The target was a DNA primase/polymerase bifunctional N-terminal domain-containing protein from Streptomyces.

Target sequence: MGNTTRAMEWLADAALDPAACATQWRHHQPDVALLPAGRRWDVVITPERLGFAILQALNTCRLRPGPVLFDACARLTGFFVPPGATTSRPAPGIRCAGKGSWIATPWPRPTRGRLQWLVLPDGNGSLNDLPTLEHLLHDATTPTAYPAPRPGSMRGSDRDA

Starting minibinder: SVLEELDELIEELKEIRKKFRGSDLWFKISNLIELLEYVKSQFKGYKFLIRQLVEAANALAEIFKEQGYKKEAKRVKKRAKKLAKKLK

The predicted pose of the binder on its target:
Amino acid sequence: MGNTTRAMEWLADAALDPAACATQWRHHQPDVALLPAGRRWDVVITPERLGFAILQALNTCRLRPGPVLFDACARLTGFFVPPGATTSRPAPGIRCAGKGSWIATPWPRPTRGRLQWLVLPDGNGSLNDLPTLEHLLHDATTPTAYPAPRPGSMRGSDRDA
Amino acid sequence: SVLEELDELIEELKEIRKKFRGSDLWFKISNLIELLEYVKSQFKGYKFLIRQLVEAANALAEIFKEQGYKKEAKRVKKRAKKLAKKLK
Repeated sequence: MGNTTRAMEWLADAALDPAACATQWRHHQPDVALLPAGRRWDVVITPERLGFAILQALNTCRLRPGPVLFDACARLTGFFVPPGATTSRPAPGIRCAGKGSWIATPWPRPTRGRLQWLVLPDGNGSLNDLPTLEHLLHDATTPTAYPAPRPGSMRGSDRDA
Repeated sequence: SVLEELDELIEELKEIRKKFRGSDLWFKISNLIELLEYVKSQFKGYKFLIRQLVEAANALAEIFKEQGYKKEAKRVKKRAKKLAKKLK
């Protein structure tokens, strides 16, 4: 319970008006906020299958993941990483959402529905390690490991691309 | 109405986006279009989410301005202002 409050406040700090964001989440009206990437964190966006494979690999290696979002309708996962992510691009269809991108972010609780936290923020600012993610993405995108991610899997725009 | 202004902003961004295929701006514009469509689908006019969309649109306009696309910046700012006027 205290960890949920700290996680909510930590996420809300990315908003331009953190107090308003926290208030809206606390009252569940709405329970989703639009948060800018690039200030406190960037988001590495992967297809669902690659994202779940990365989570499994982290668990097998006994590495603790940082926050991870899942969009069940878009079939995308978002790994929260330190801001200013590198220019490396491990595979086609994988993006780093940084400054100028915004993330539809649910209140940090176990949820059902379109937007779900696969790994909740811990409230202490822990993030995913980008070099580790890049390494795992390289392994996961080899032809013998996984199919290539679909083009145009960025949020809601593939028909206009 | 708010829905009409959301549609107008979506249409404006789709038109602007056409010239940025394959660029980082394409993805930033597409991200905002996705968020506009998401909020539109909620069926409730959440003033908080609409305010955050106005913030996002103004941030995109600043990126256009910084990269020398002053016409696009002005177009997006005008739409964001119209959307903001629908809030009380």

All structures and binding effects described here were computed rather than measured.

The first candidate put glutamine in place of Phe27, a residue on the binder's second helix that lay against the target's Arg95. It was predicted to bind far more weakly than the starting design. Glutamine only grazed Arg95 and the binder shifted position, suggesting that the broad aromatic face had helped seat it against the arginine.

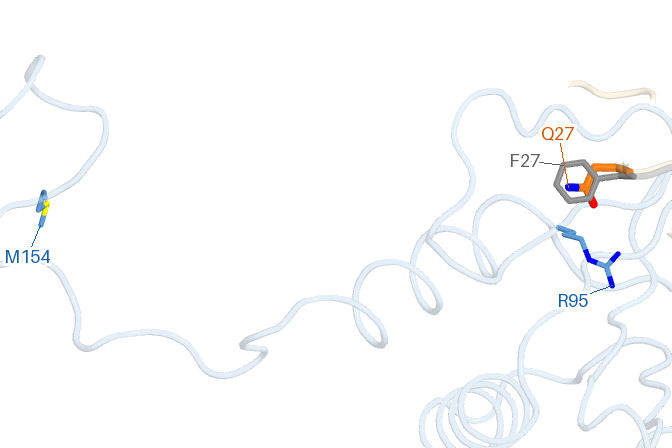
Glutamine (orange) in place of Phe27 (gray), with the target's Arg95 and Met154 in blue. These views use one predicted model apiece and draw its polar contacts as dashes; the text follows the consensus of the predictions, so the two can differ.

On the binder's third helix, valine was tried in place of Leu49, which touched the target's Pro30 and Leu34. This candidate scored far below the working design. No reliable bound arrangement emerged, so it is only a guess that the shorter, beta-branched side chain could not reach that nonpolar patch.

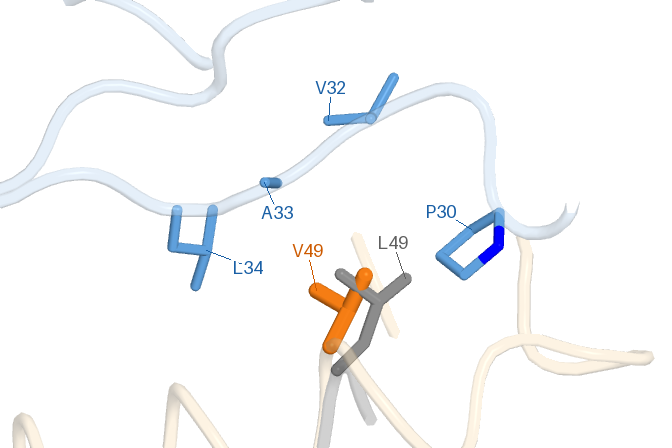
Valine in place of Leu49, with target residues Pro30, Val32, Ala33 and Leu34.

Methionine in place of Leu49 offered the target's Pro30 and Leu34 a longer, flexible side chain. The result was a much poorer predicted binder. Methionine kept Pro30 but traded Leu34 for the target's Val32, and the binder's Tyr46 lost the target's Gln29. Together with valine, this suggested that leucine's shape mattered beyond its hydrophobicity.

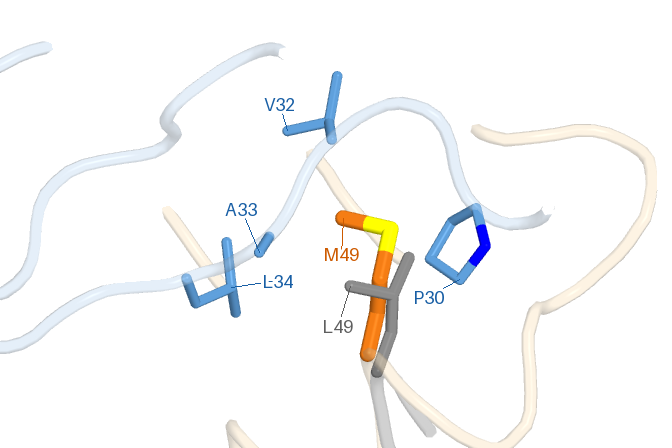
Methionine in place of Leu49, beside the target's Pro30, Val32, Ala33 and Leu34.

Next came glutamate in place of Gln52, on the third helix, where glutamine touched the target's Ala33 and Leu34 and hydrogen-bonded to the Leu34 backbone. The substitution was expected to hurt badly. The binder could not be placed with confidence, possibly because a negative charge was costly to accommodate against those nonpolar residues.

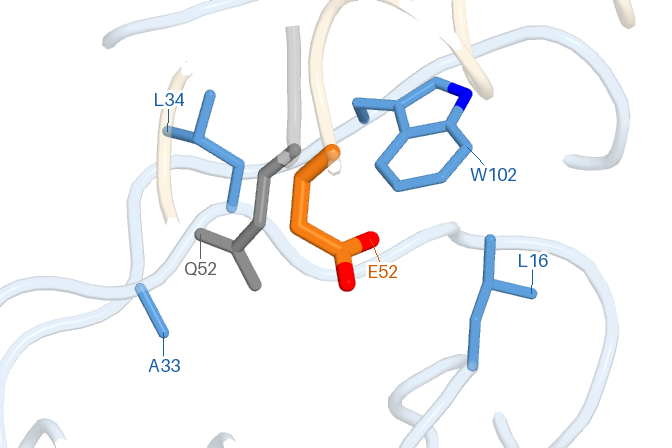
Glutamate in place of Gln52, with the target's Leu16, Ala33, Leu34 and Trp102.

Aspartate in place of Asn58 altered a third-helix residue with no consistent target contact. It was predicted to diminish binding sharply. Aspartate found no steady partner either, while the binder's loop residue Tyr46 came away from the target's Gln29 and Pro30. The local contacts did not explain why.

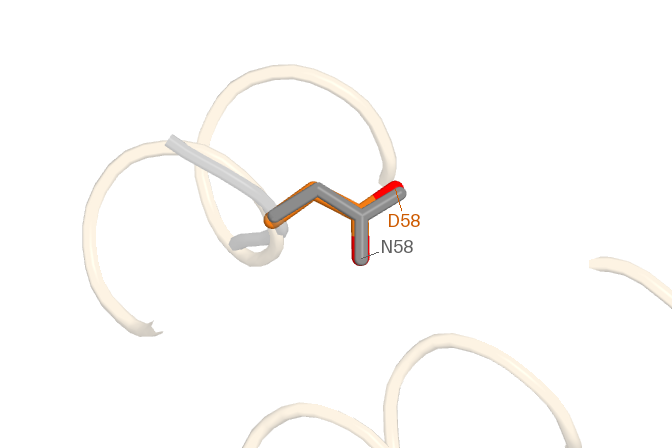
Aspartate in place of Asn58, with no target residue near enough to show.

Another candidate carried tyrosine in place of Lys28, a second-helix residue that hydrogen-bonded to the backbone of the target's Lys99 and rested on its Gly100. It scored far below the working design. Tyrosine preserved both interactions, and only the contact between binder Tyr46 and target Gln29 disappeared, leaving the size of the drop unexplained.

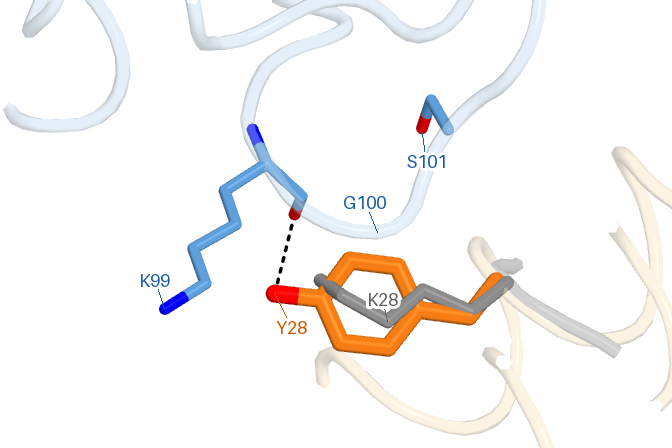
Tyrosine in place of Lys28, alongside target residues Lys99, Gly100 and Ser101.

Aspartate in place of Phe27 swapped the ring lying on the target's Arg95 for a short acid. This candidate was predicted to bind more weakly. Aspartate still touched Arg95 and formed a salt bridge with the target's Arg89, though binder Tyr46 lost target Gln29. Charge pairing may have partly repaid the loss of the ring, which would fit the heavier penalty for glutamine.

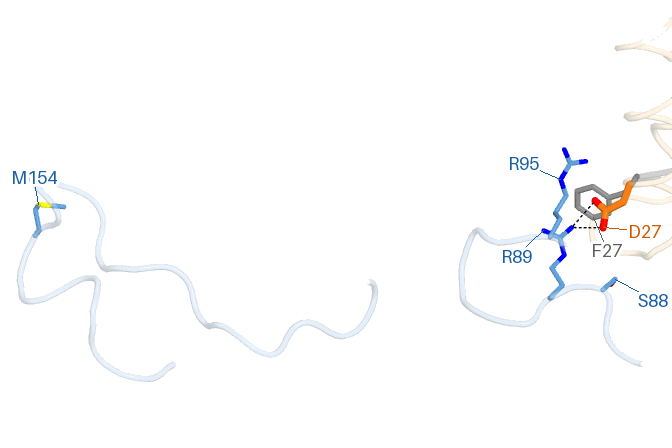
Aspartate in place of Phe27, with the target's Ser88, Arg89, Arg95 and Met154.

Farther along the second helix, glutamine went in place of Glu34, which leaned on the target's Arg155. That made a poorer predicted binder. Glutamine merely brushed the target's Asp71 and Arg114, and binder Phe48 lost target Pro30. The acid may have suited the nearby arginines, even without a modelled salt bridge.

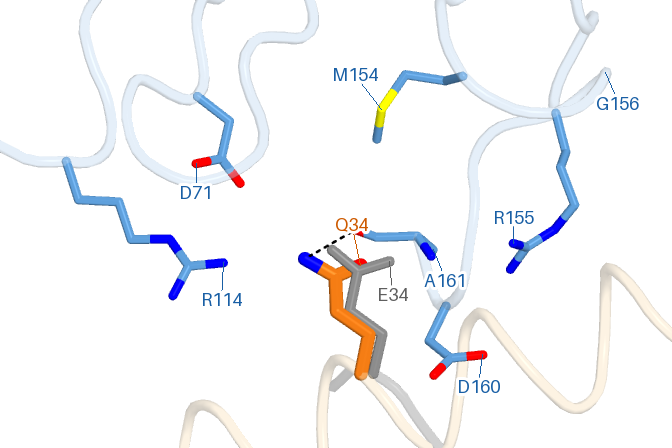
Glutamine in place of Glu34, among target residues including Asp71, Arg114 and Arg155.

Tyrosine in place of Ala56 enlarged a third-helix side chain that sat against the target's Trp102. The candidate was predicted to bind far more weakly. There was no trustworthy complex to inspect, but a space that suited a methyl group plausibly had no room for a phenol ring.

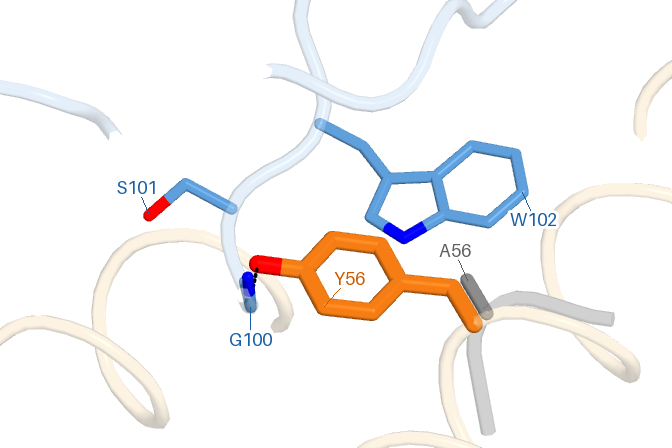
Tyrosine in place of Ala56, with the target's Gly100, Ser101 and Trp102.

In the loop between the binder's second and third helices, tyrosine in place of Phe43 added a hydroxyl to a ring with no lasting target contact. This was predicted to boost binding, and the candidate became the working design. Tyr43 made no steady contact either. Elsewhere, binder Glu55 gained target Trp102 and binder Phe48 lost target Ala33, so the benefit had no clear structural explanation.

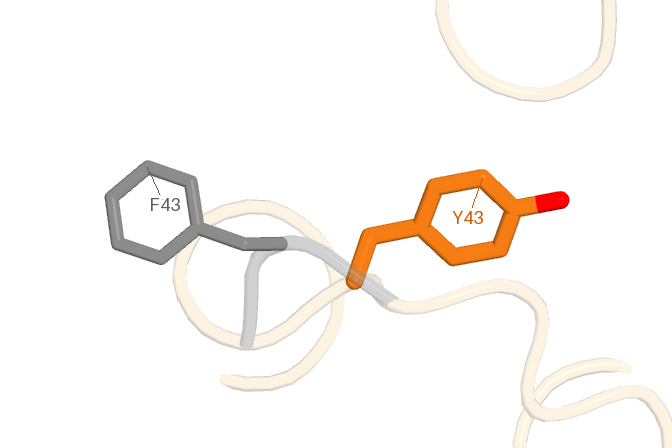
Tyrosine in place of Phe43, with no target residue close enough to draw.

On that background, histidine was put in place of Glu55, a third-helix residue now touching the target's Leu16 and Trp102. The substitution was expected to hurt considerably. Histidine retained only Leu16, perhaps because its rigid ring could not lie along the tryptophan as glutamate's flexible chain had.

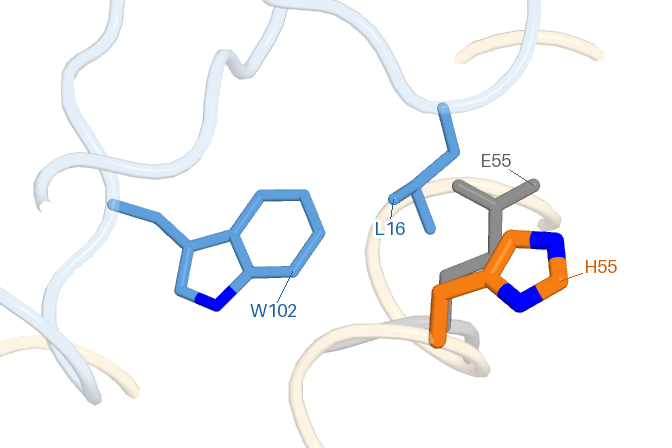
Histidine in place of Glu55, next to the target's Leu16 and Trp102.

Serine in place of Gln52 shortened the residue that touched the target's Leu34 and hydrogen-bonded to its backbone. This candidate was predicted to bind more tightly, so Ser52 joined Tyr43 in the working design. Serine kept the Leu34 contact without the hydrogen bond. Meanwhile, binder Tyr43 reached the target's Pro30 and Val32, and binder Tyr38 reached the target's Ala104. The small, neutral side chain probably let the surrounding surfaces settle together.

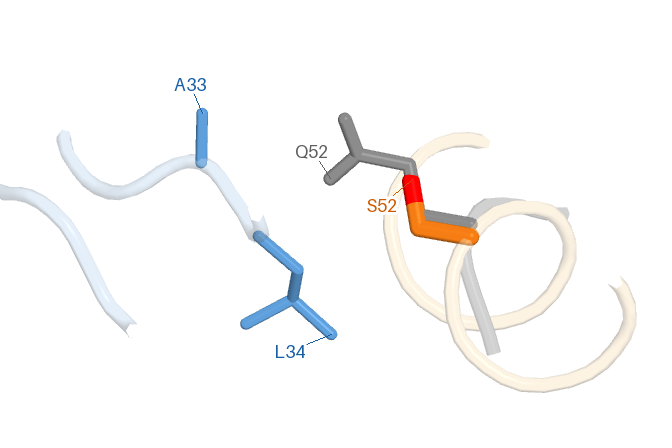
Serine in place of Gln52, with target residues Ala33 and Leu34.

Leucine was then tried in place of Asn31, a second-helix residue that touched the target's Ser101 and hydrogen-bonded to the backbone of its Trp102. It gave a much poorer predicted binder. Leucine met the target's Ile45 instead and the binder moved, with its Tyr38 trading target Ala104 for Val32, its Lys28 leaving target Gly100 and its Tyr43 leaving target Pro30. Asparagine's hydrogen bond, which a leucine side chain cannot make, had likely held the helix in register.

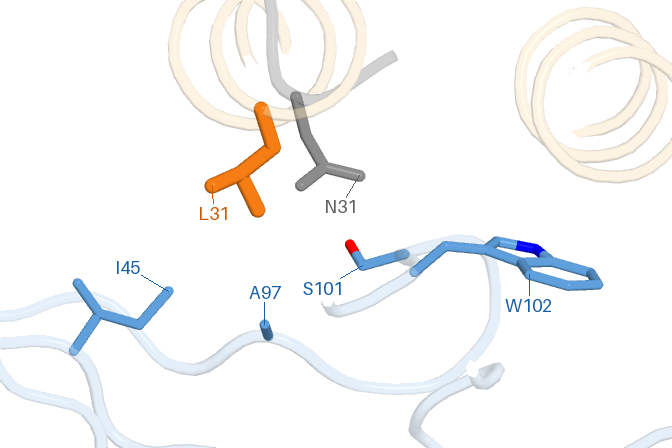
Leucine in place of Asn31, with the target's Ile45, Ala97, Ser101 and Trp102.

Asparagine in place of Ser52 returned an amide to the position resting on the target's Leu34. The candidate scored far below the working design. The hydrogen bond to the Leu34 backbone came back, binder Leu35 gained that same residue, and binder Phe48 gained the target's Pro30 and Ala33. However, binder Tyr43 lost the target's Pro30 and Val32. The loop packing that serine allowed seemed to be worth more than those gains.

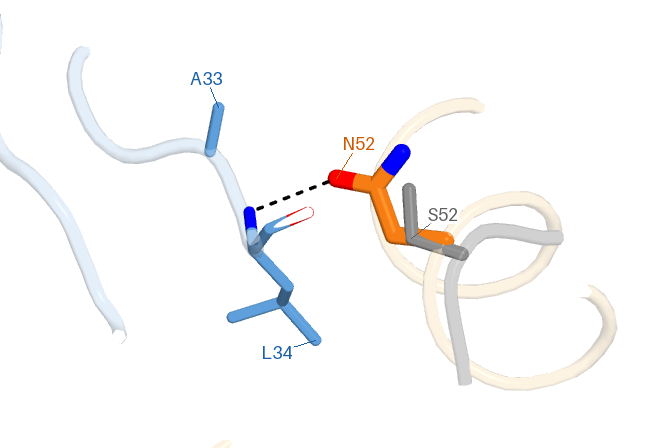
Asparagine in place of Ser52, beside the target's Ala33 and Leu34.

Alanine in place of Leu53 trimmed another third-helix neighbor of the target's Leu34. It was predicted to diminish binding greatly. Alanine hardly reached Leu34, and binder Tyr43 again left the target's Pro30 and Val32. The binder's Leu35 and Tyr38 picked up the target's Leu34 and Val32, respectively, but apparently could not make up for the lost hydrophobic packing.

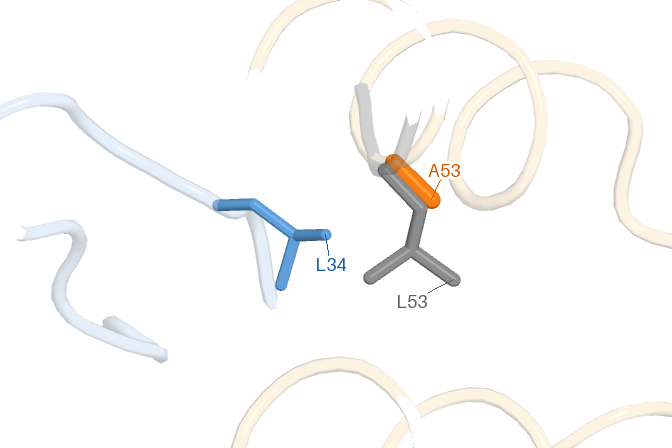
Alanine in place of Leu53, with the target's Leu34.

Glutamine in place of Glu66 neutralized a third-helix residue in glancing contact with the target's Lys99. This candidate was predicted to bind far more weakly. Glutamine had no stable target contact, binder Tyr38 lost target Ala104, and binder Phe48 gained target Ala33. Lost attraction to the lysine may have contributed, though the contacts alone did not account for so large an effect.

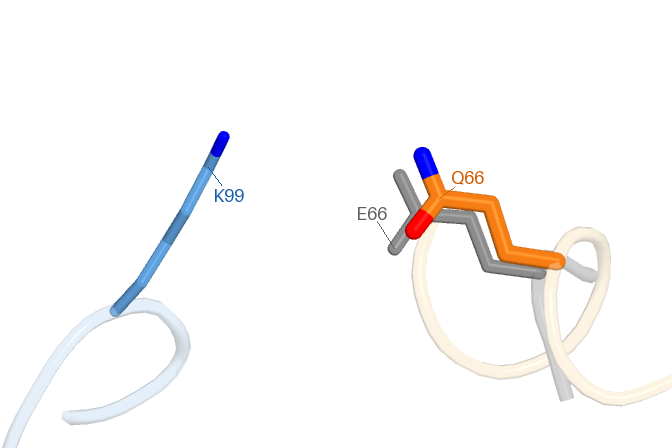
Glutamine in place of Glu66, with the target's Lys99.

The best design overall carried tyrosine in place of Phe43 and serine in place of Gln52. It was a far better predicted binder than the starting design, with a confidently modelled interface in which Tyr43 also hydrogen-bonded to the target's Asp31.

Final sequence: SVLEELDELIEELKEIRKKFRGSDLWFKISNLIELLEYVKSQYKGYKFLIRSLVEAANALAEIFKEQGYKKEAKRVKKRAKKLAKKLK

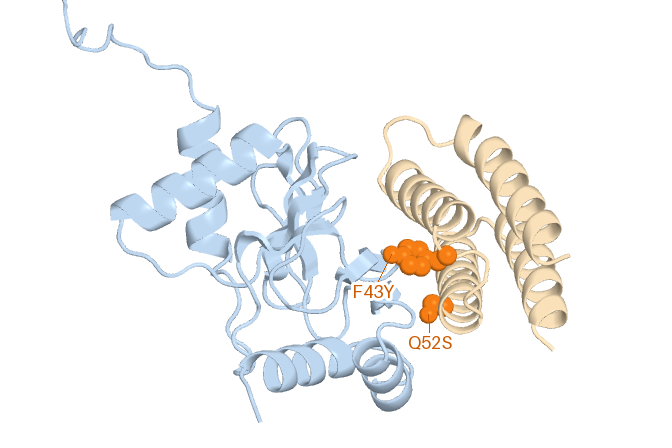
The final complex, with the target in pale blue, the binder in pale orange and the substituted Tyr43 and Ser52 side chains as orange spheres.

Taken together, the predictions favored a close, largely nonpolar fit around the target's Pro30 to Leu34 segment. On the binder, that meant leucines at 49 and 53, a small neutral serine at 52, and a loop tyrosine at 43 that could both pack and hydrogen-bond. Around the target's Trp102, they favored the binder's Asn31 for its hydrogen bond to the backbone, with flexible Glu55 and compact Ala56 alongside. The binder's aromatic Phe27 was preferred against the target's Arg95. Its Leu35, Tyr38, Tyr46 and Phe48 also carried the modelled interface, but were never varied.

The predictions disfavored reshaping binder Leu49 or shortening Leu53, putting rings at 28, 55 or 56, making 27 polar or 31 nonpolar, and using an acid or amide at 52 instead of serine. They also favored leaving the binder's Glu34, Asn58 and Glu66 alone, since changing the charge at each was expected to hurt despite their marginal or absent contacts. A new hydrogen bond or salt bridge did not improve predicted binding when it came at the expense of existing packing.